The target is an integrase DNA-binding domain-containing protein from an unclassified Magnetospirillum, possibly just one domain of it. Its site, built mostly of loops with some helix and strand, mixes hydrophobic and charged side chains.

Target sequence: MAKKSAHGEAFLTYFHAKRGVLMSCHEDGVTLYRTPFSNGWKLFARKKADWTIEDWKAAKRRSAEQQPWWAREIRTLPSRATLQRWLEDSMCEATCGADVEHDGYGPGGSPSWLLALHLI

The binder is an antibody Fv, numbered sequentially along each chain.

Starting design: VH: EVQLQQSGTVLARPGASVKMSCKASGYSDDFLLLHWVKQRPGQGLEWIGTIRPFTEFTSYNQKFKGKAKLTAVTSASTAYMEVSSLTNEDSAVYYCTRRKHSKYTRFDYWGQGTSVTVSS VL: DVLMTQTPLSLPVSLGDQASISCRSSQSLLSSSGNNYLEWYLQKPGQSPKLLIYKDGQRESGVPDRFSGSGSGTDFTLKISRVEAEDLGVYYCFQTLRGYTFGGGTKLEIK

Here is the predicted structure of the unmutated complex.
């Protein structure tokens, strides 16, 4: 379920693998981001004035489609407590749920959550 | 190409605090994961903690919780470490270093170090 | 917490000698997937540490092949086949399986 903000409902939410954050793109041309450690959604960028809203939304959908396959299914992030426990342990979970080494990959090639979130 | 420039030598009194900086350049700034390492004169290296400046995620060696505080200013590509309640045991060279984000993570770039001397 | 013990603390050598530095961990560094999470760093006098060897004994790009890392589990060795003047300094092992812990260091110095 998309969260409402001062910018209304998101038309697109996706995990940005290169940055290791969850992105939320809104009808007013605003992109927000969130991590397990942020206090809610933070401003990432605003649509440039010389873009139409339609072209801008299409560009954002292409950005989401260009993410690695394992990132496209991410809609929730592990809690702070879970991540701290994993950082203190020798193992964690991959984004697919498999138990892996901190810098390991699950059976289908999903990275560990620590790699995906850029915590190691 | 990647450079970590640390702030200069600090002379401090017992009980005070010191805040030192590490400015990063020459890299893709959204992936930076910095670590801090302590080295007392004539002694070995100790890992203090890590920070991801983009999100300000932090994780600490238990020994340094409450002693060191890691912060960052993402727009300036600068991380900071504050060491509080200084004693002679805090006299050291403090390094910032980057942990390469890859399948085989490792410290590939190091700052030149910040020397802190605590004297009564 | 994983404790890392290096021996010897000081290793005097003549140039051209082979050197061997030991690192022992209080817990196994061999993961369930069969990888050893141990790295080696060299700190030359007056310089910051520099990476030599990382996970599973892999040599970092630009590090001469006279450096080799071996061992598994709790016992690891860094070997230098022919010591050169530029190899002098303090060597540190470093574990990354459970948190992050440096060894106490081994100073390689001229006899």
């Amino acid at each position: 379920m998309a969260k409402k903000s001062a910018h209304g409902e998101a038309f697109l939410t996706y995990f940005h693998a290169k940055r290791g954050v969850l992105m939320s793109c809104h009808e007013d041309g605003v992109t927000l981001y969130r991590t397990p450690f942020s206090n809610g959604w933070k401003l990432f960028a605003r649509k440039k004035a010389d873009w139409t809203i339609e072209d801008w939304k299409a560009a954002k959908r292409r950005s989401a489609e260009q993410q690695p396959w394992w990132a496209r299914e991410i809609r929730t992030l592990p809690s702070r407590a879970t991540l701290q426990r994993w950082l203190e342990d020798s193992m964690c979970e991959a984004t697919c749920g498999a138990d892996v080494e901190h810098d390991g990959y699950g059976p289908g090639g999903s990275p560990s959550w620590l790699l995906a979130l850029h915590l190691i | 190409e990647v450079q970590l420039q640390q702030s200069g030598t600090v002379l401090a009194r017992p009980g005070a605090s010191v805040k030192m900086s590490c400015k990063a350049s020459g890299y893709s700034d959204d992936f930076l994961l910095l670590h801090w390492v302590k080295q007392r004169p004539g002694q070995g290296l100790e890992w203090i903690g890590t920070i991801r400046p983009f999100t300000e995620f932090t994780s600490y060696n238990q020994k340094f919780k409450g002693k060191a505080k890691l912060t960052a200013v993402t727009s300036a590509s600068t991380a900071y470490m504050e060491v509080s309640s200084l004693t002679n045991e805090d006299s050291a060279v403090y390094y910032c270093t980057r942990r390469k984000h890859s399948k085989y993570t490792r410290f590939d770039y190091w700052g030149q170090g910040t020397s802190v001397t605590v004297s009564s | 917490d994983v404790l890392m013990t290096q021996t010897p603390l000081s290793l005097p050598v003549s140039l051209g000698d082979q050197a061997s530095i030991s690192c022992r961990s209080s817990q196994s560094l061999l993961s369930s997937s069969g990888n050893n999470y141990l790295e080696w760093y060299l700190q030359k006098p007056g310089q910051s540490p520099k990476l030599l060897i990382y996970k599973d004994g892999q040599r970092e790009s630009g590090v001469p092949d006279r450096f080799s890392g071996s061992g598994s589990g709790t016992d690891f060795t860094l070997k230098i086949s022919r010591v050169e003047a530029e190899d002098l300094g303090v060597y540190y092992c470093f574990q990354t399986l459970r948190g992050y812990t440096f060894g106490g260091g081994t100073k390689l110095e001229i006899k």

All structures and outcomes here are computed, and none has been checked by experiment. Binder residues are marked heavy or light; the others belong to the target.

The first variant is heavy T55V with light S32I. The threonine, in CDR-H2, rests on T35, while the serine, in CDR-L1, only grazes M91 and E101. The pair is predicted to stabilize the complex and becomes the working design. Heavy V55 reaches F37 as well as T35, and light I32 settles against M91. Either swap may help by giving a hydrophobic neighbor a nonpolar partner.

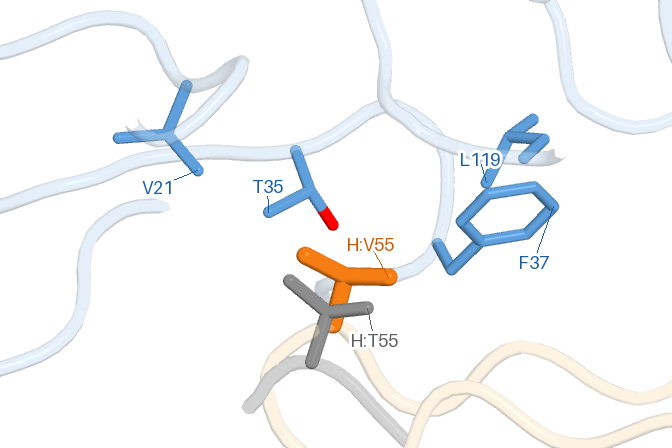
Heavy T55V near T35 and F37, with the old side chain gray, the new one orange and target residues blue. Dashes in these pictures mark polar contacts in a single prediction; the text goes by what most predictions agree on, which may be fewer bonds.

Heavy R52Y/light Y37A changes an arginine that lies against H118 and hydrogen-bonds to the R19 and L117 backbones, and a tyrosine that bonds to E101 and D103. Predicted affinity falls sharply, and the variant is dropped. No reliable binding arrangement emerges. Alanine cannot replace the tyrosine's bonds, and a rigid ring may fit poorly where arginine was, but the effects cannot be separated.

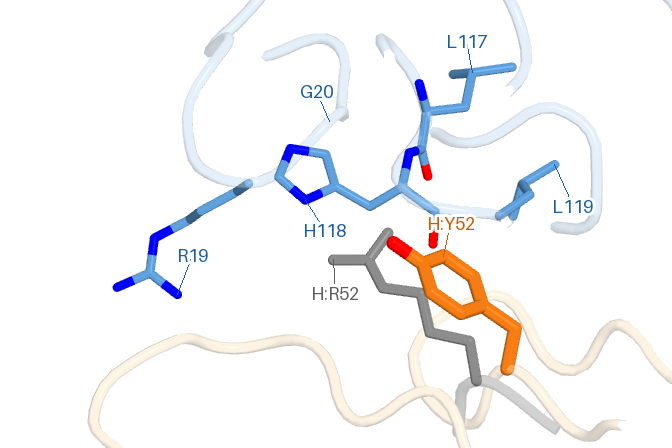
Heavy R52Y laid onto the earlier design's pose, near R19, L117 and H118.

In heavy D30E/light R98S, both original residues form salt bridges: the aspartate with R19, and the arginine, which also touches S90, with D89. The modelled interaction is essentially unchanged, so the working design stays. Glutamate preserves the R19 bridge, while serine keeps only the S90 contact. The D89 bridge seems dispensable in this setting.

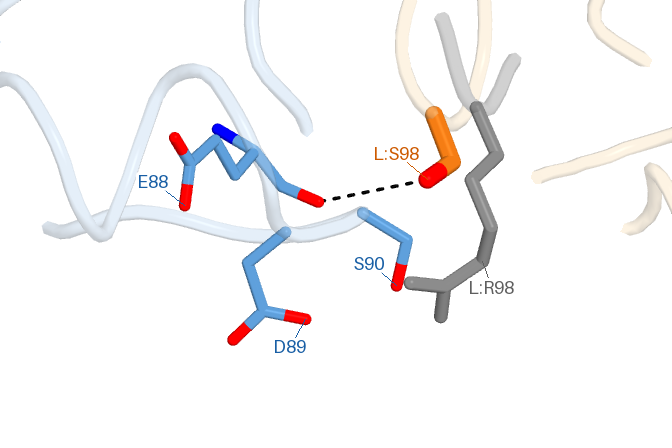
Light R98S beside D89 and S90.

Heavy D30V/F57W alters the same partner of R19, plus a CDR-H2 phenylalanine nestled among F37, L87 and L119. It scores far below the working design and is discarded. Tryptophan keeps those neighbors, whereas valine loses hold of the target. The missing salt bridge is a plausible cause, though the larger ring may also fit less well.

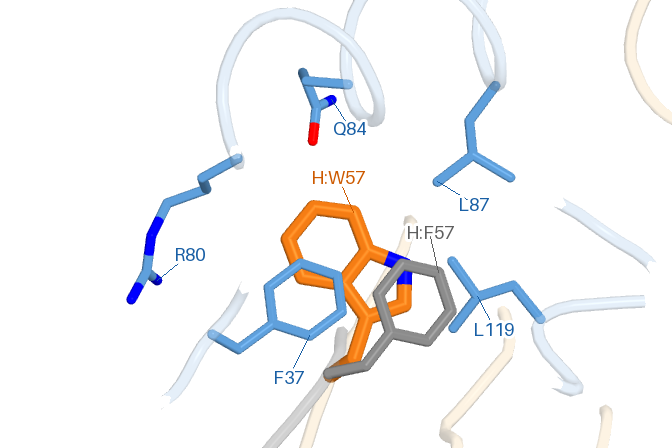
Heavy F57W among F37, L87 and L119.

Heavy R52N/F57Y revisits the arginine bonded to the target backbone and the phenylalanine in that hydrophobic patch. The calculation shows no real preference, and neither swap is kept. Asparagine bonds to the H118 backbone instead, tyrosine occupies the same patch, and heavy E56 gains contacts with Y33, S38 and K42. These may offset losses elsewhere, including contacts with V21 and F37. Arginine is evidently replaceable here.

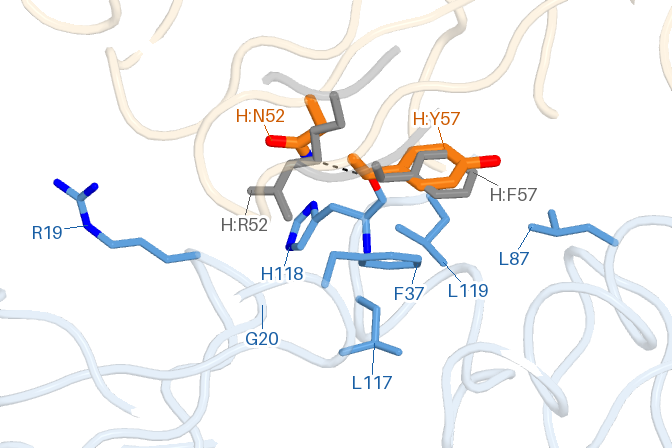
Heavy F57Y and R52N with F37, L87, H118 and L119.

Light S33Q/G57S involves a CDR-L1 serine that hydrogen-bonds to E101 through both side chain and backbone, and a CDR-L2 glycine with no lasting target contact. The variant is strongly disfavored by the calculation and set aside. Glutamine leans on E101 without those bonds, and the new serine stays clear of the target. The lost bonds may matter, as may the loss of glycine's backbone freedom.

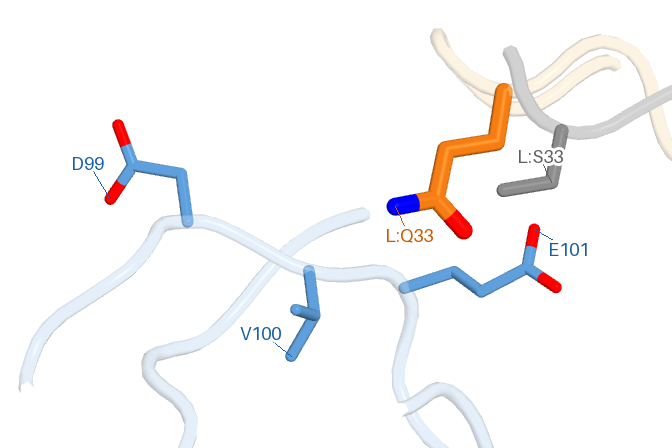
Light S33Q near V100 and E101.

In CDR-H3, heavy H101S/K103H replaces a histidine that touches L115 and H118 and bonds to the L115 backbone, and a lysine lying against Y105. Predicted affinity holds about level, leaving the working design in place. Serine merely brushes H118 and I120, but the new histidine both touches and hydrogen-bonds to Y105. A gain at one position may balance a loss at the other.

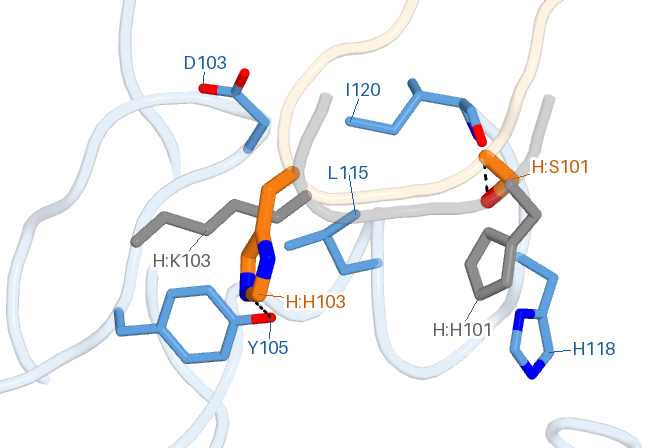
Heavy H101S and K103H with Y105, L115, H118 and I120.

Heavy S28D changes a CDR-H1 serine that has no persistent target contact. It scores about the same as the working design and is not retained. Aspartate finds no partner either, which suggests that added charge achieves little when it stays outside the interface.

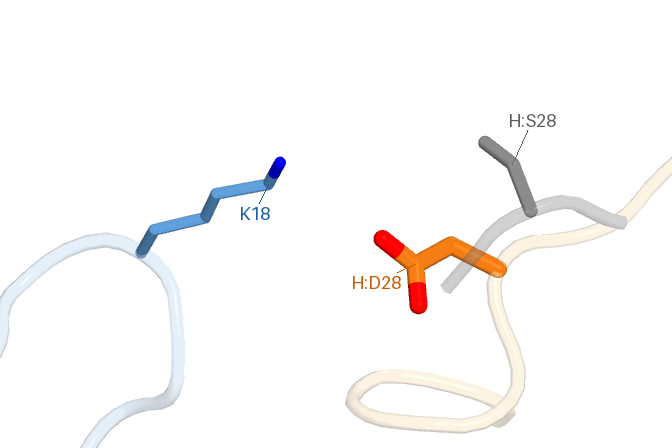
Heavy S28D and the target's K18.

Heavy D29E/F54S alters an aspartate salt-bridged to K18 and a phenylalanine seated against V21, Y33 and F44. The swaps are predicted to destabilize the complex severely, and both are abandoned. The model cannot place the antibody with confidence. Since glutamate retains the charge, losing the ring from its hydrophobic cluster is the likelier cause, although it is not tested alone.

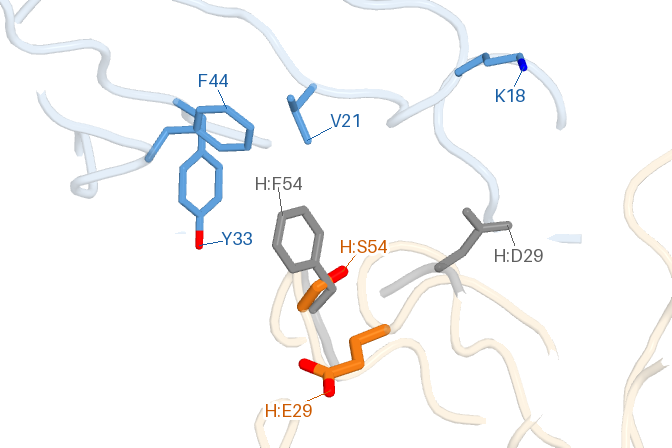
Heavy F54S and D29E with K18, V21, Y33 and F44.

Light K55N replaces a CDR-L2 lysine that forms a salt bridge with D103. The modelled interaction gets stronger, and the swap joins the working design. Asparagine makes no stable target contact. Elsewhere, light R98 settles against D89, while heavy F54 loosens from V21 and light S33 loses its backbone bond to E101. The gain belongs to this swap, but the contacts do not explain it.

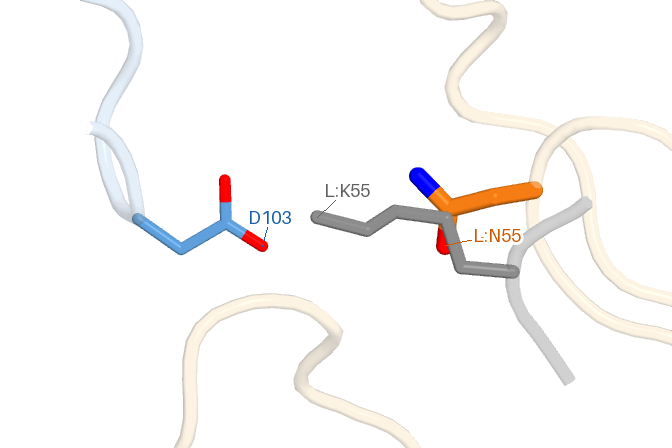
Light K55N and the target's D103.

Heavy D30L/light R98N returns to the aspartate paired with R19 and the arginine that now bridges to D89 and bonds to S90. Predicted affinity drops steeply, so the working design stands. Leucine touches R19 without pairing with its charge, asparagine disengages, and bonds to the L117 and I120 backbones disappear. Because light R98S was tolerated alongside an acidic heavy 30, suspicion falls mainly on the lost R19 bridge.

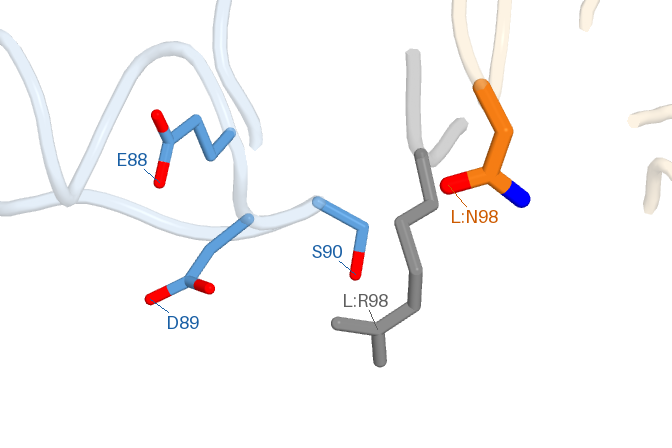
Light R98N near D89 and S90.

Heavy Y104K/light S31F changes a CDR-H3 tyrosine at the fringe of D103 and a CDR-L1 serine pressed against E101. The calculation heavily disfavors it, and it goes no further. No dependable model of the complex results. Phenylalanine may crowd the loop around E101, though the lysine could also be responsible.

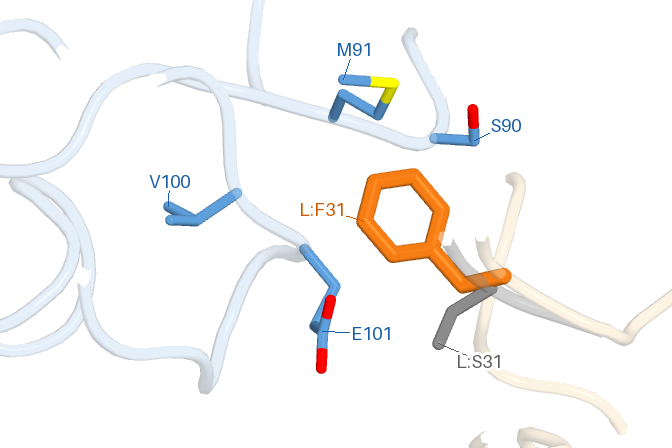
Light S31F laid onto the earlier design's pose, near M91, V100 and E101.

Heavy F54K/light S31L swaps that serine again, along with the phenylalanine, now only lightly touching V21, Y33 and F44. It scores far below the working design and is also dropped. The antibody's placement is again uncertain. A charge among hydrophobic residues and a bulky nonpolar group beside E101 are both plausible liabilities.

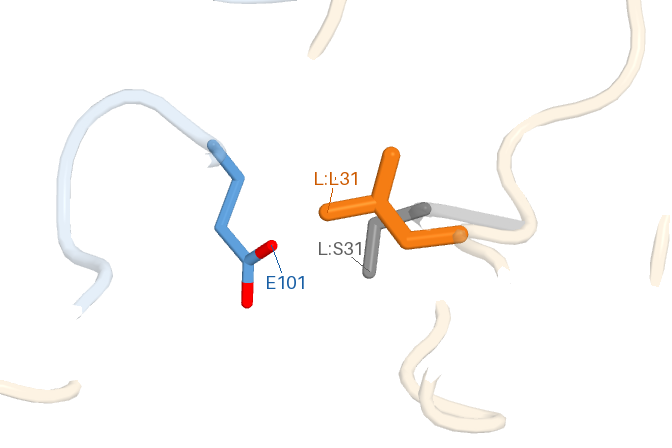
Light S31L laid onto the earlier design's pose, beside E101.

Light S31G/S33Q changes the serine resting on E101 and the one hydrogen-bonded to it. Predicted affinity rises, making this the working design. Glycine hardly meets E101, but glutamine lies along V100 and E101 and bonds to the E101 and Y105 backbones. Light G34 adds a backbone bond to E101, and light I32 reaches D99. Glycine may let the loop settle closer. The earlier, disfavored variant with S33Q had light S31, K55 and S57, so glutamine's value appears to depend on its context.

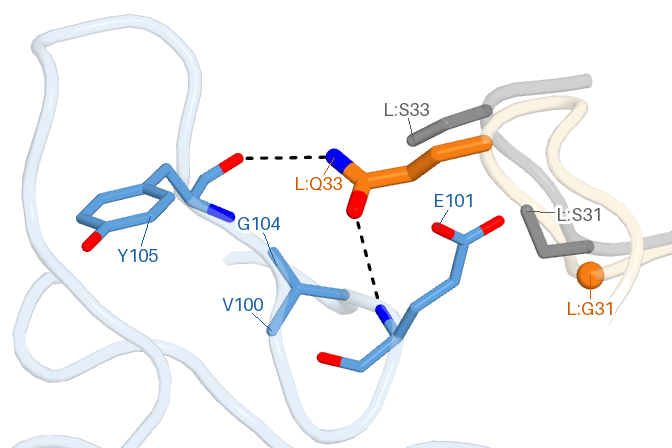
Light S33Q and S31G with V100, E101 and Y105.

Light G34A/L97I alters that backbone-bonded glycine and a CDR-L3 leucine resting on S90. The modelled interaction gets weaker, and the swaps are not adopted. Alanine loses the E101 bond, isoleucine only skims D89 and S90, and heavy K103 and Y104 lose contacts with the acidic loop at E101 and D103. The added methyl may disturb CDR-L1, though isoleucine's different branching could contribute.

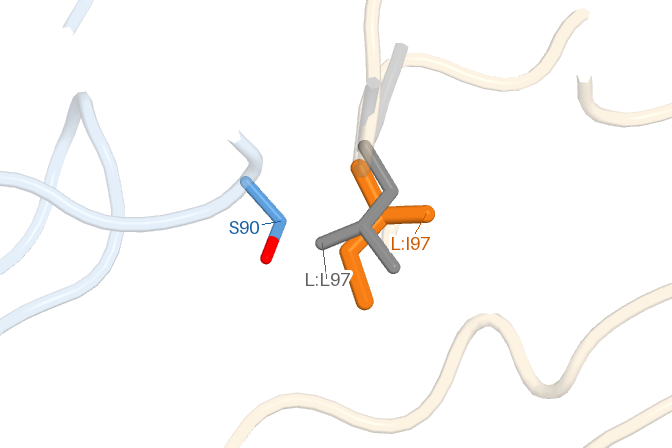
Light L97I beside S90.

The best design overall therefore carries heavy T55V and light S31G/S32I/S33Q/K55N. It scores far above the starting design, with a confidently modelled interface.

Final design: VH: EVQLQQSGTVLARPGASVKMSCKASGYSDDFLLLHWVKQRPGQGLEWIGTIRPFVEFTSYNQKFKGKAKLTAVTSASTAYMEVSSLTNEDSAVYYCTRRKHSKYTRFDYWGQGTSVTVSS VL: DVLMTQTPLSLPVSLGDQASISCRSSQSLLGIQGNNYLEWYLQKPGQSPKLLIYNDGQRESGVPDRFSGSGSGTDFTLKISRVEAEDLGVYYCFQTLRGYTFGGGTKLEIK

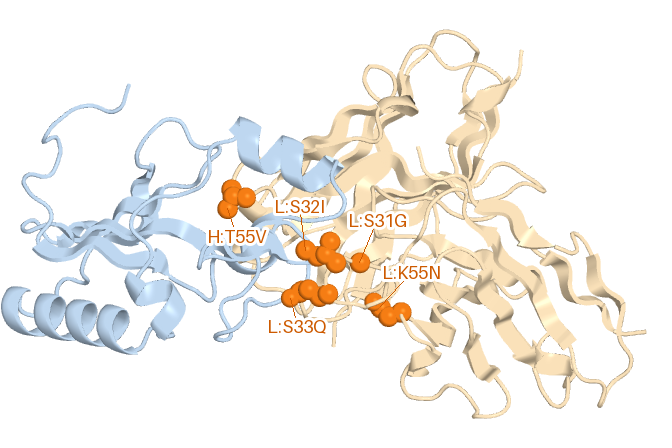
The final complex, with the target pale blue, the binder pale orange and side chains that differ from the start as orange spheres.

On the hydrophobic side of this target, the predictions favor aromatic rings at heavy 54, against V21, Y33 and F44, and at heavy 57, against F37, L87 and L119. Valine at heavy 55 and isoleucine at light 32 are favored as a pair, and heavy L33 covers L119 and I120. Heavy 30 appears to need an acid for R19, while heavy 52 accommodates arginine or, alongside heavy Y57, asparagine for backbone hydrogen bonds.

At the acidic loop around E101 and D103, the predictions favor a close-fitting CDR-L1 rich in hydrogen bonds, with light G31, Q33, G34, N35 and Y37, supported by heavy K103. Not every salt bridge helps: asparagine is preferred to lysine at light 55. The changes to avoid, all inferred from paired swaps, are bulk at light 31, small polar or charged residues at heavy 54, nonpolar residues at heavy 30, and probably the loss of light Y37 or G34.